Designing a nanobody against TnpV

A glutamate on a helix of TnpV, a protein from a Clostridiaceae bacterium, lies amid the nonpolar side chains and lysines of the site studied here. All structures and binding effects below are computed, and none is measured.

Target: MKTLFEESDGTYKTQNNYLISDLVLSTETELSLGKYAMIHRAYLEQHKRIVDNNLLASGKLDEYLYEIEQTALVKLKNITKQIAIKQGVTELLKVKDQIQWVRLINNIKNQAEEIIFSELIYK

Starting nanobody: QVQLQESGGGLVQTGGSLRLSCKASGRTSSIYRMAWSRQAPGKQREFVASINWALDTTYYSGSVKGRFTVSRDNAKETVYLQMNDLKPEDSAVYYCAAASGYSFGENLEDYEYWGRGTQVTVSS

Modelled complex:
């Protein structure tokens, strides 16, 4: 069992989700949220003030940001997989030429991340 | 732009079932959440159900929970509303809606795109 502090990226929890989210928001919100949630919150603060204020006032900001992070992670995995299939980057290539496989996958992940920023995070 | 087209409405007996469809077109890759709402004559539009376009997270109004199921087929860019155990008070025009972000699900004010609606009439 890992402590919440040791899992500041928000991937492991020893308590139910809403309790962990409340603790993160009240004490270490910026340090405990995932990358995509934090970038999106900054975007809301700068460009979507009414939305940010409504979520904050209603107490639902943490739940929303958690859902944004999970949505981004799922989209990253799925888009990466789709691009890899289209470009022929397979498990067979991984076995035969691991160095090239890693380079191609990293490039594909960067492409997928750009899509996620434009379609989800900077919205 | 996102355009939304509902279908599947009609007349059904109390206790019956209907399945509504909502086809999205245009810039659908930016959709974050889809929702169903309804409006009966002389009443305000009310939230029915919503679903995250990438996750399985759903929300339902209390009046339909347990009887209605929202689902999605991203390959067809379509969201569905399966309505079971229909009651006369479910009679309304049902509207499909989409939000491109910052929606928590139940707040219809968060939805930017709306369909034309499809009539559901539940007879006694």
């Amino acid at each position: 069992m890992k402590t919440l502090f040791e899992e500041s990226d928000g991937t492991y929890k020893t308590q139910n989700n809403y309790l962990i989210s409340d603790l993160v928001l009240s004490t270490e919100t910026e340090l405990s949220l995932g990358k995509y949630a934090m970038i999106h919150r900054a975007y809301l603060e700068q460009h979507k003030r009414i939305v940010d204020n409504n979520l904050l006032a209603s107490g639902k900001l943490d739940e929303y940001l958690y859902e944004i992070e999970q949505t981004a992670l799922v989209k990253l995995k799925n888009i990466t997989k789709q691009i890899a299939i289209k470009q022929g980057v397979t498990e067979l290539l991984k076995v035969k030429d691991q160095i090239q496989w890693v380079r191609l996958i990293n490039n594909i992940k960067n492409q997928a991340e750009e899509i996620i920023f434009s379609e989800l995070i900077y919205k | 732009q996102v355009q939304l087209q509902e279908s599947g409405g009609g007349l059904v007996q109390t206790g019956g079932s209907l399945r509504l469809s909502c086809k999205a077109s245009g810039r659908t890759s930016s959709i974050y959440r889809m929702a169903w709402s309804r409006q009966a004559p002389g009443k305000q539009r009310e939230f029915v159900a919503s679903i995250n376009w990438a996750l399985d997270t759903t929300y339902y109004s209390g009046s339909v929970k347990g009887r209605f199921t929202v689902s999605r087929d991203n390959a067809k860019e379509t969201v569905y509303l399966q309505m079971n155990d229909l009651k006369p008070e479910d009679s309304a025009v049902y509207y499909c809606a989409a939000a491109s972000g910052y929606s928590f699900g139940e707040n219809l004010e968060d939805y930017e795109y709306w369909g034309r609606g499809t009539q559901v009439t539940v007879s006694s």

Numbering runs sequentially along each chain. That target glutamate, Glu67, initially pairs with the binder's Tyr32 and Arg33. Every variant is made from, and compared with, the best design so far.

Q: What does R33D+S103V do?

A: It is predicted to diminish binding greatly, with no reliable pose. Binder Arg33 in CDR1 had a salt bridge to target Glu67, which aspartate would probably repel. Binder Ser103 only grazed the target, but its edit may contribute.

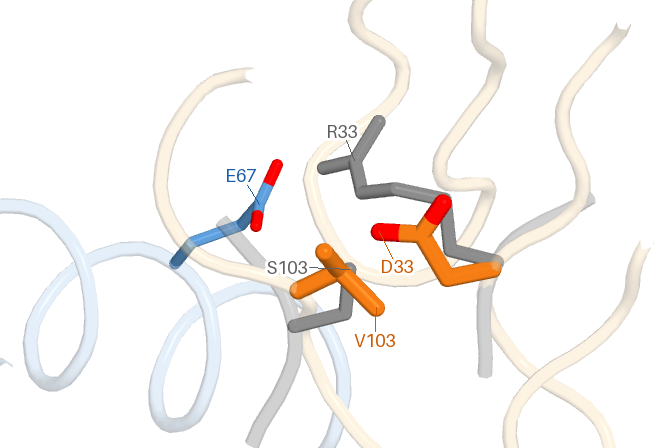
R33D+S103V overlaid on the earlier pose near Glu67, with old side chains gray, new ones orange and target residues blue. The close-ups each come from a single predicted structure, whose polar contacts are dashed; the description keeps to bonds found in a majority of the models.

Q: How does N52G, in CDR2, fare?

A: It is inferior by the score. Glycine cannot keep the asparagine's hydrogen bond to target Thr71, and a new salt bridge from binder Arg27 to target Glu119 apparently fails to compensate.

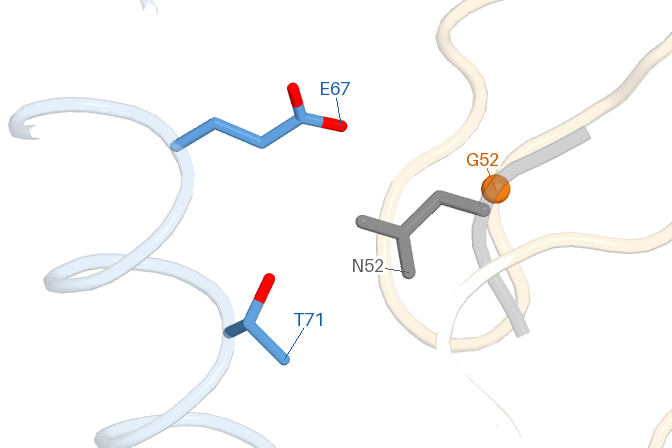
N52G beside target Glu67 and Thr71.

Q: What follows from Y102M+F104D, in CDR3?

A: A large predicted loss, with no dependable pose. The two rings lay against target Val51, Lys60 and Tyr64. A charge may suit this surface poorly, though neither edit is isolated.

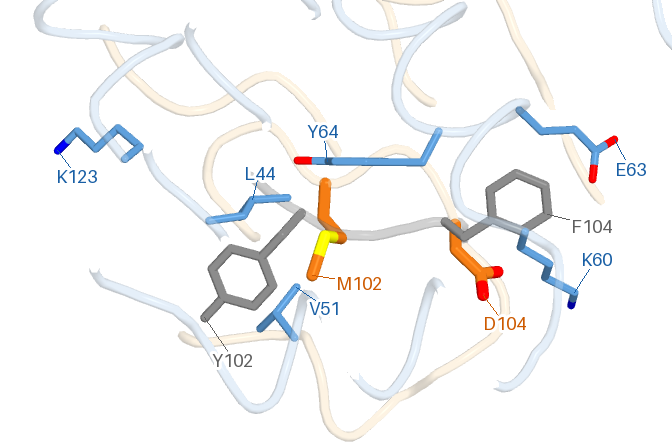
Y102M+F104D overlaid on the earlier pose near target Val51, Lys60 and Tyr64.

Q: How does R33K+F104A compare?

A: It is expected to be a much weaker binder, and its placement is uncertain. Lysine preserves the charge facing target Glu67 with shorter reach, while alanine removes the ring against target Lys60 and Tyr64. Either could matter.

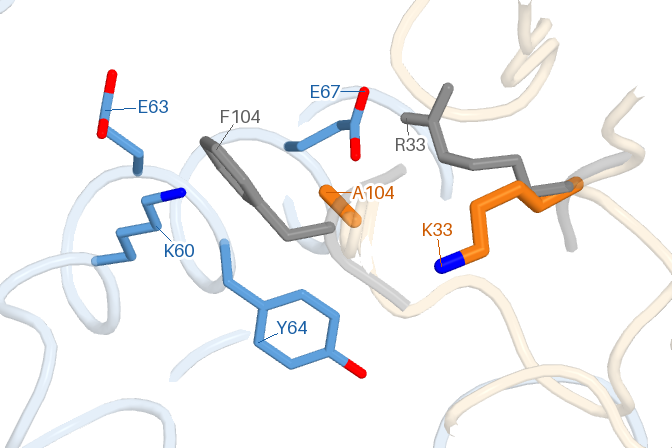
R33K+F104A overlaid on the earlier pose near target Lys60, Tyr64 and Glu67.

Q: What about F104Y?

A: Predicted binding is about unchanged. Tyrosine stays against target Lys60 and trades target Tyr64 for target Leu55, so the hydroxyl seems tolerated. The starting design stays.

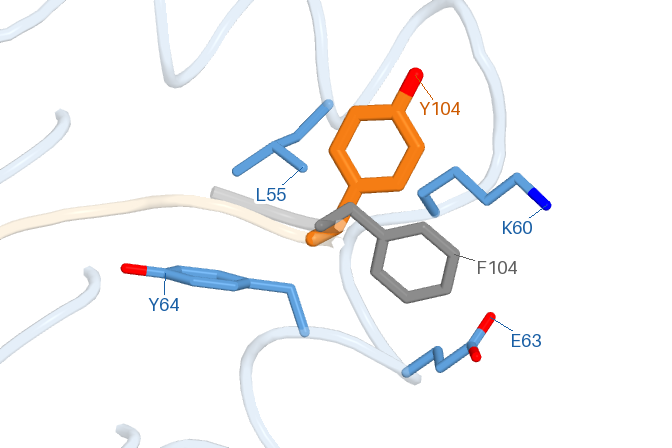
F104Y beside target Leu55, Lys60 and Tyr64.

Q: What does Y32V, in CDR1, do?

A: It is computed to be unfavorable. Tyrosine hydrogen-bonded to target Glu67 and nestled against Ile68, Thr71 and Leu120, whereas valine touches only target Lys75. Other binder residues pick up Glu67, but apparently cannot replace the ring.

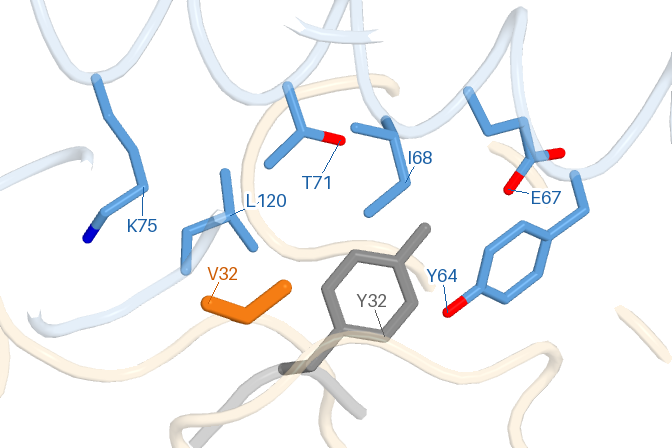
Y32V amid target Glu67, Ile68, Thr71, Lys75 and Leu120.

Q: How does Y102A fare?

A: It is a predicted gain and is carried forward. Alanine gives up target Val51, keeps Tyr64 and reaches Ile68. The small side chain may let CDR3 settle closer to the helix.

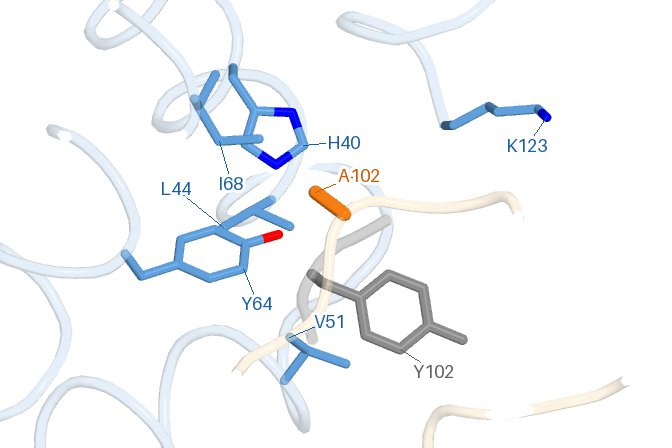
Y102A near target Val51, Tyr64 and Ile68.

Q: What comes of Y32W+F104V?

A: It is far inferior by the score. Tryptophan retains the nonpolar contacts but loses target Glu67, and valine shifts from target Lys60 to target Leu55. Binder Ala102 also leaves target Ile68, and the blame cannot be divided.

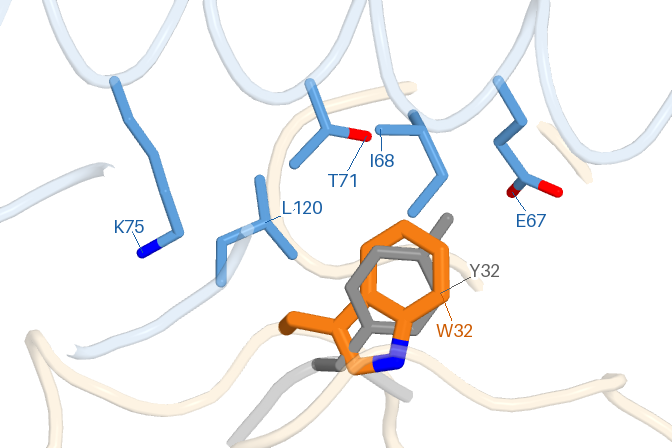
Y32W amid target Glu67, Ile68, Thr71 and Leu120.

Q: What does N52F do?

A: It is predicted to diminish binding sharply. The asparagine, by now hydrogen-bonded to target Glu67 and Thr71, gives way to a ring that merely rests on Glu67. Together with N52G, this suggests a need for a compact polar group.

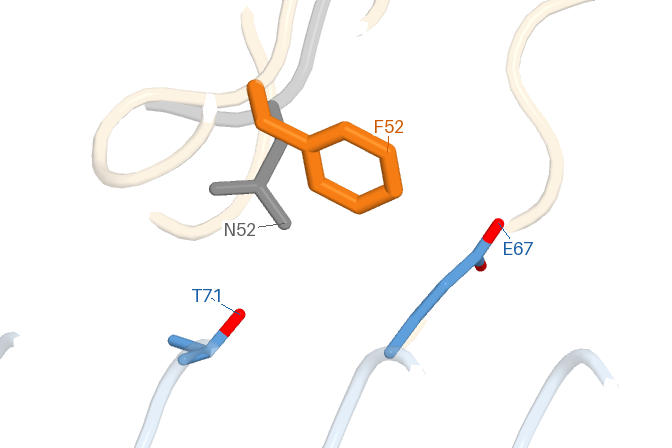
N52F beside target Glu67 and Thr71.

Q: How does L55Q, in CDR2, compare?

A: It is about level by the score and is not kept. Glutamine still lies against target Gln70 and Val74, and replaces packing on Thr71 with a hydrogen bond, seemingly an even trade.

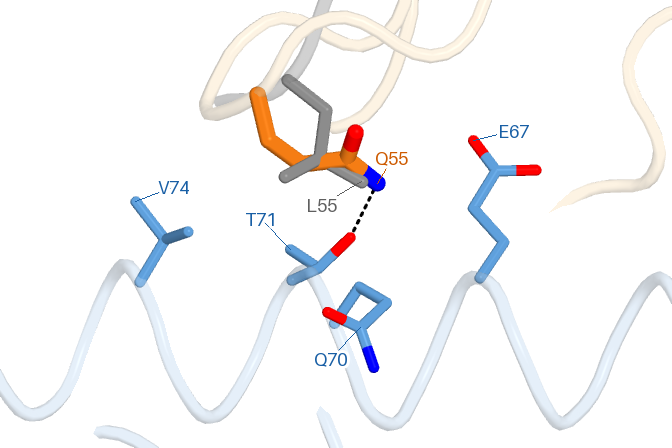
L55Q beside target Gln70, Thr71 and Val74.

Q: What follows from R27H+S29R, in CDR1?

A: The variant is expected to be a stronger binder, and both edits are kept. The old residues had little steady contact. Binder His27 now hydrogen-bonds to target Glu119, while binder Arg29 forms a salt bridge to it, lies along target Ile79 and Ile115, and makes a backbone hydrogen bond to Lys75. The pair shares the credit.

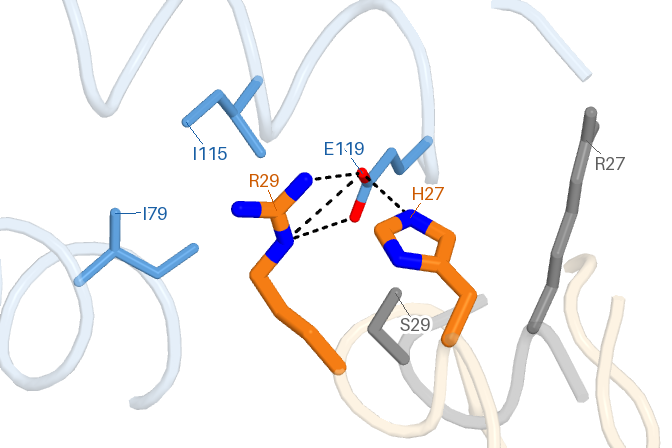
R27H+S29R near target Ile79, Ile115 and Glu119.

Q: What about I31Q+Y32V?

A: It is computed to be highly unfavorable. Binder position 31 loses its backbone hydrogen bond to target Lys75, and valine only brushes target Leu120, abandoning Glu67 and Thr71. This fits the earlier Y32V result, though I31Q may add to it.

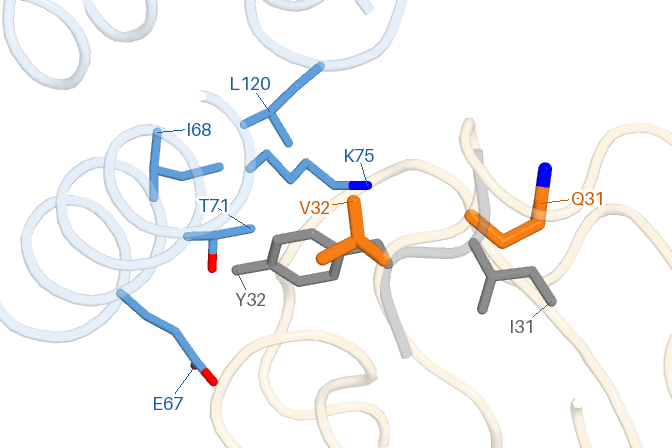
I31Q+Y32V near target Glu67, Thr71, Lys75 and Leu120.

Q: How does Y32W+T57Q fare?

A: It is a large predicted loss. Tryptophan packs broadly but lacks tyrosine's hydrogen bond to target Glu67, against which the new CDR2 glutamine now rests. Binder Arg29 leaves target Ile79 and Ile115, hinting at a displaced loop, though neither edit is isolated.

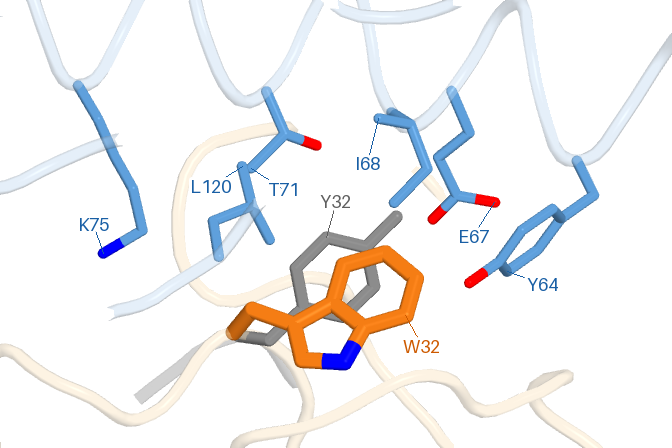
Y32W amid target Tyr64, Glu67, Ile68 and Leu120.

Q: What does R29F do?

A: It is predicted to diminish binding. Phenylalanine keeps the contacts with target Lys75, Ile79 and Ile115 but cannot form a salt bridge with Glu119, so the charge probably matters. Binder Asn52 also loses its hydrogen bond to target Glu67.

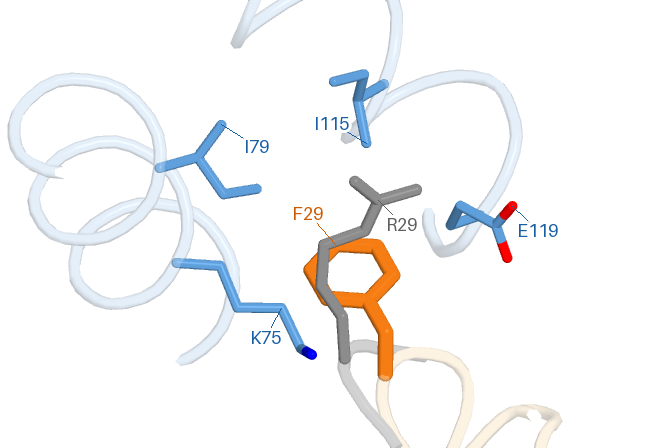
R29F beside target Lys75, Ile79, Ile115 and Glu119.

Q: What comes of A54D+F104M?

A: It is superior by the score and becomes the best design so far. In CDR2, alanine touched only target Val74, while aspartate adds Thr71 and a salt bridge to Lys75. Flexible methionine keeps the phenylalanine's current partners, target Lys60 and Glu63, and adds target Leu55 and Tyr64. Either edit, or both, may be responsible.

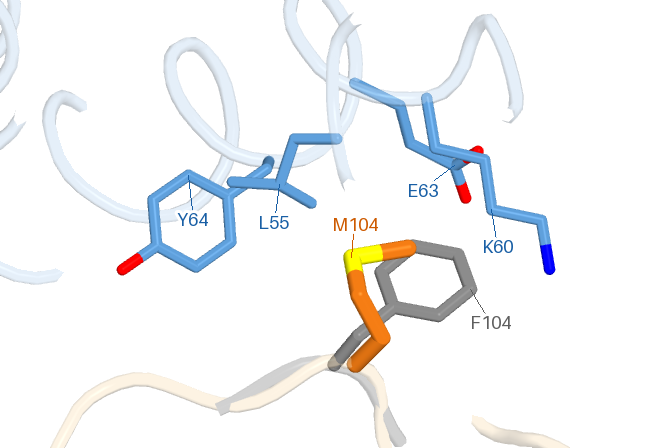
F104M beside target Leu55, Lys60, Glu63 and Tyr64.

Q: How does Y32N compare?

A: It is expected to be a far weaker binder, with no trustworthy pose. Asparagine can form hydrogen bonds, but is probably too short to span target Glu67, Ile68, Thr71 and Leu120 as tyrosine did.

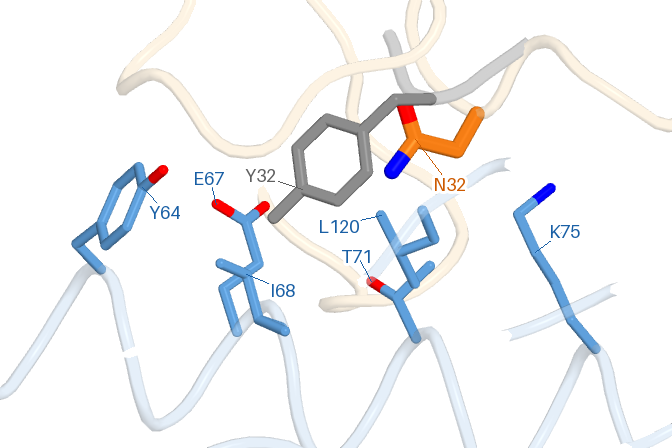
Y32N overlaid on the earlier pose near target Glu67, Ile68, Thr71 and Leu120.

Q: What about R33Y?

A: Predicted binding is essentially the same, and arginine stays. Tyrosine replaces the salt bridge to target Glu67 with a hydrogen bond and packing, while binder Tyr32 lets go of that residue. Binder Glu106 gains a salt bridge to target Lys60. A positive charge at position 33 thus appears optional.

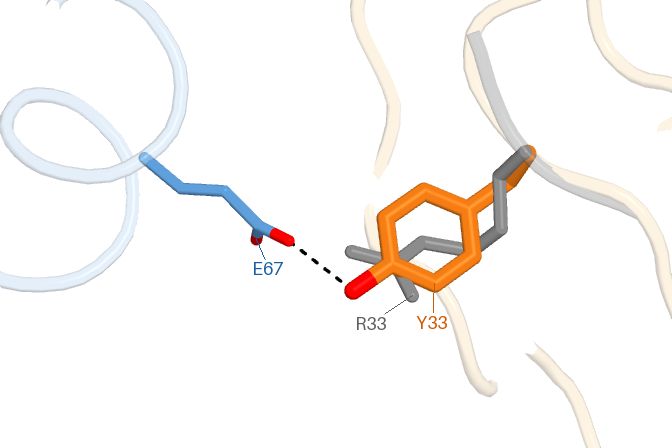
R33Y beside target Glu67, with the old binder overlaid on the new pose.

The best design overall carries R27H+S29R+A54D+Y102A+F104M. It is far superior to the start by the score, and its interface is modelled with confidence.

Final nanobody: QVQLQESGGGLVQTGGSLRLSCKASGHTRSIYRMAWSRQAPGKQREFVASINWDLDTTYYSGSVKGRFTVSRDNAKETVYLQMNDLKPEDSAVYYCAAASGASMGENLEDYEYWGRGTQVTVSS

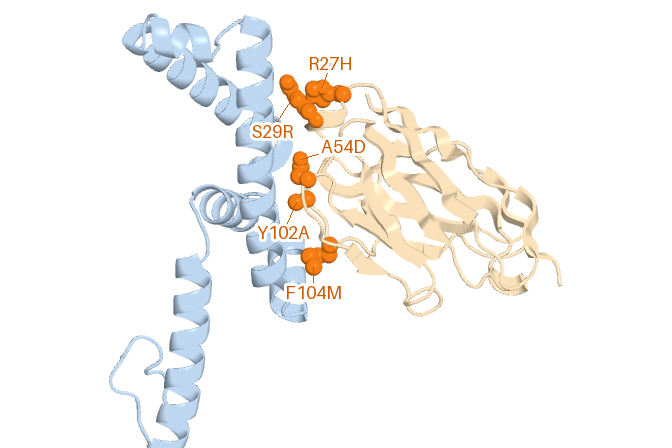
The final complex, target pale blue and binder pale orange, with changed side chains as orange spheres.

The predictions favor a binder that surrounds target Glu67 and Thr71 with polar groups while covering the nonpolar surface nearby. Binder position 32 does best with tyrosine, which offers both a ring and a hydroxyl, and position 52 with asparagine. Position 33 accepts arginine or tyrosine, both able to donate a hydrogen bond to Glu67.

Farther out, they favor binder Arg29, introduced with His27, facing target Glu119, and binder Asp54, introduced with Met104, facing target Lys75. In CDR3, alanine is preferred to tyrosine at 102, while 104 accommodates a large uncharged side chain. Binder position 55 takes leucine or glutamine.

They disfavor shrinking Tyr32, replacing Asn52 with glycine or phenylalanine, and swapping Arg29 for phenylalanine. Tryptophan at 32, aspartate or lysine at 33, and small or acidic residues at 104 also look risky, although each appears only alongside another edit.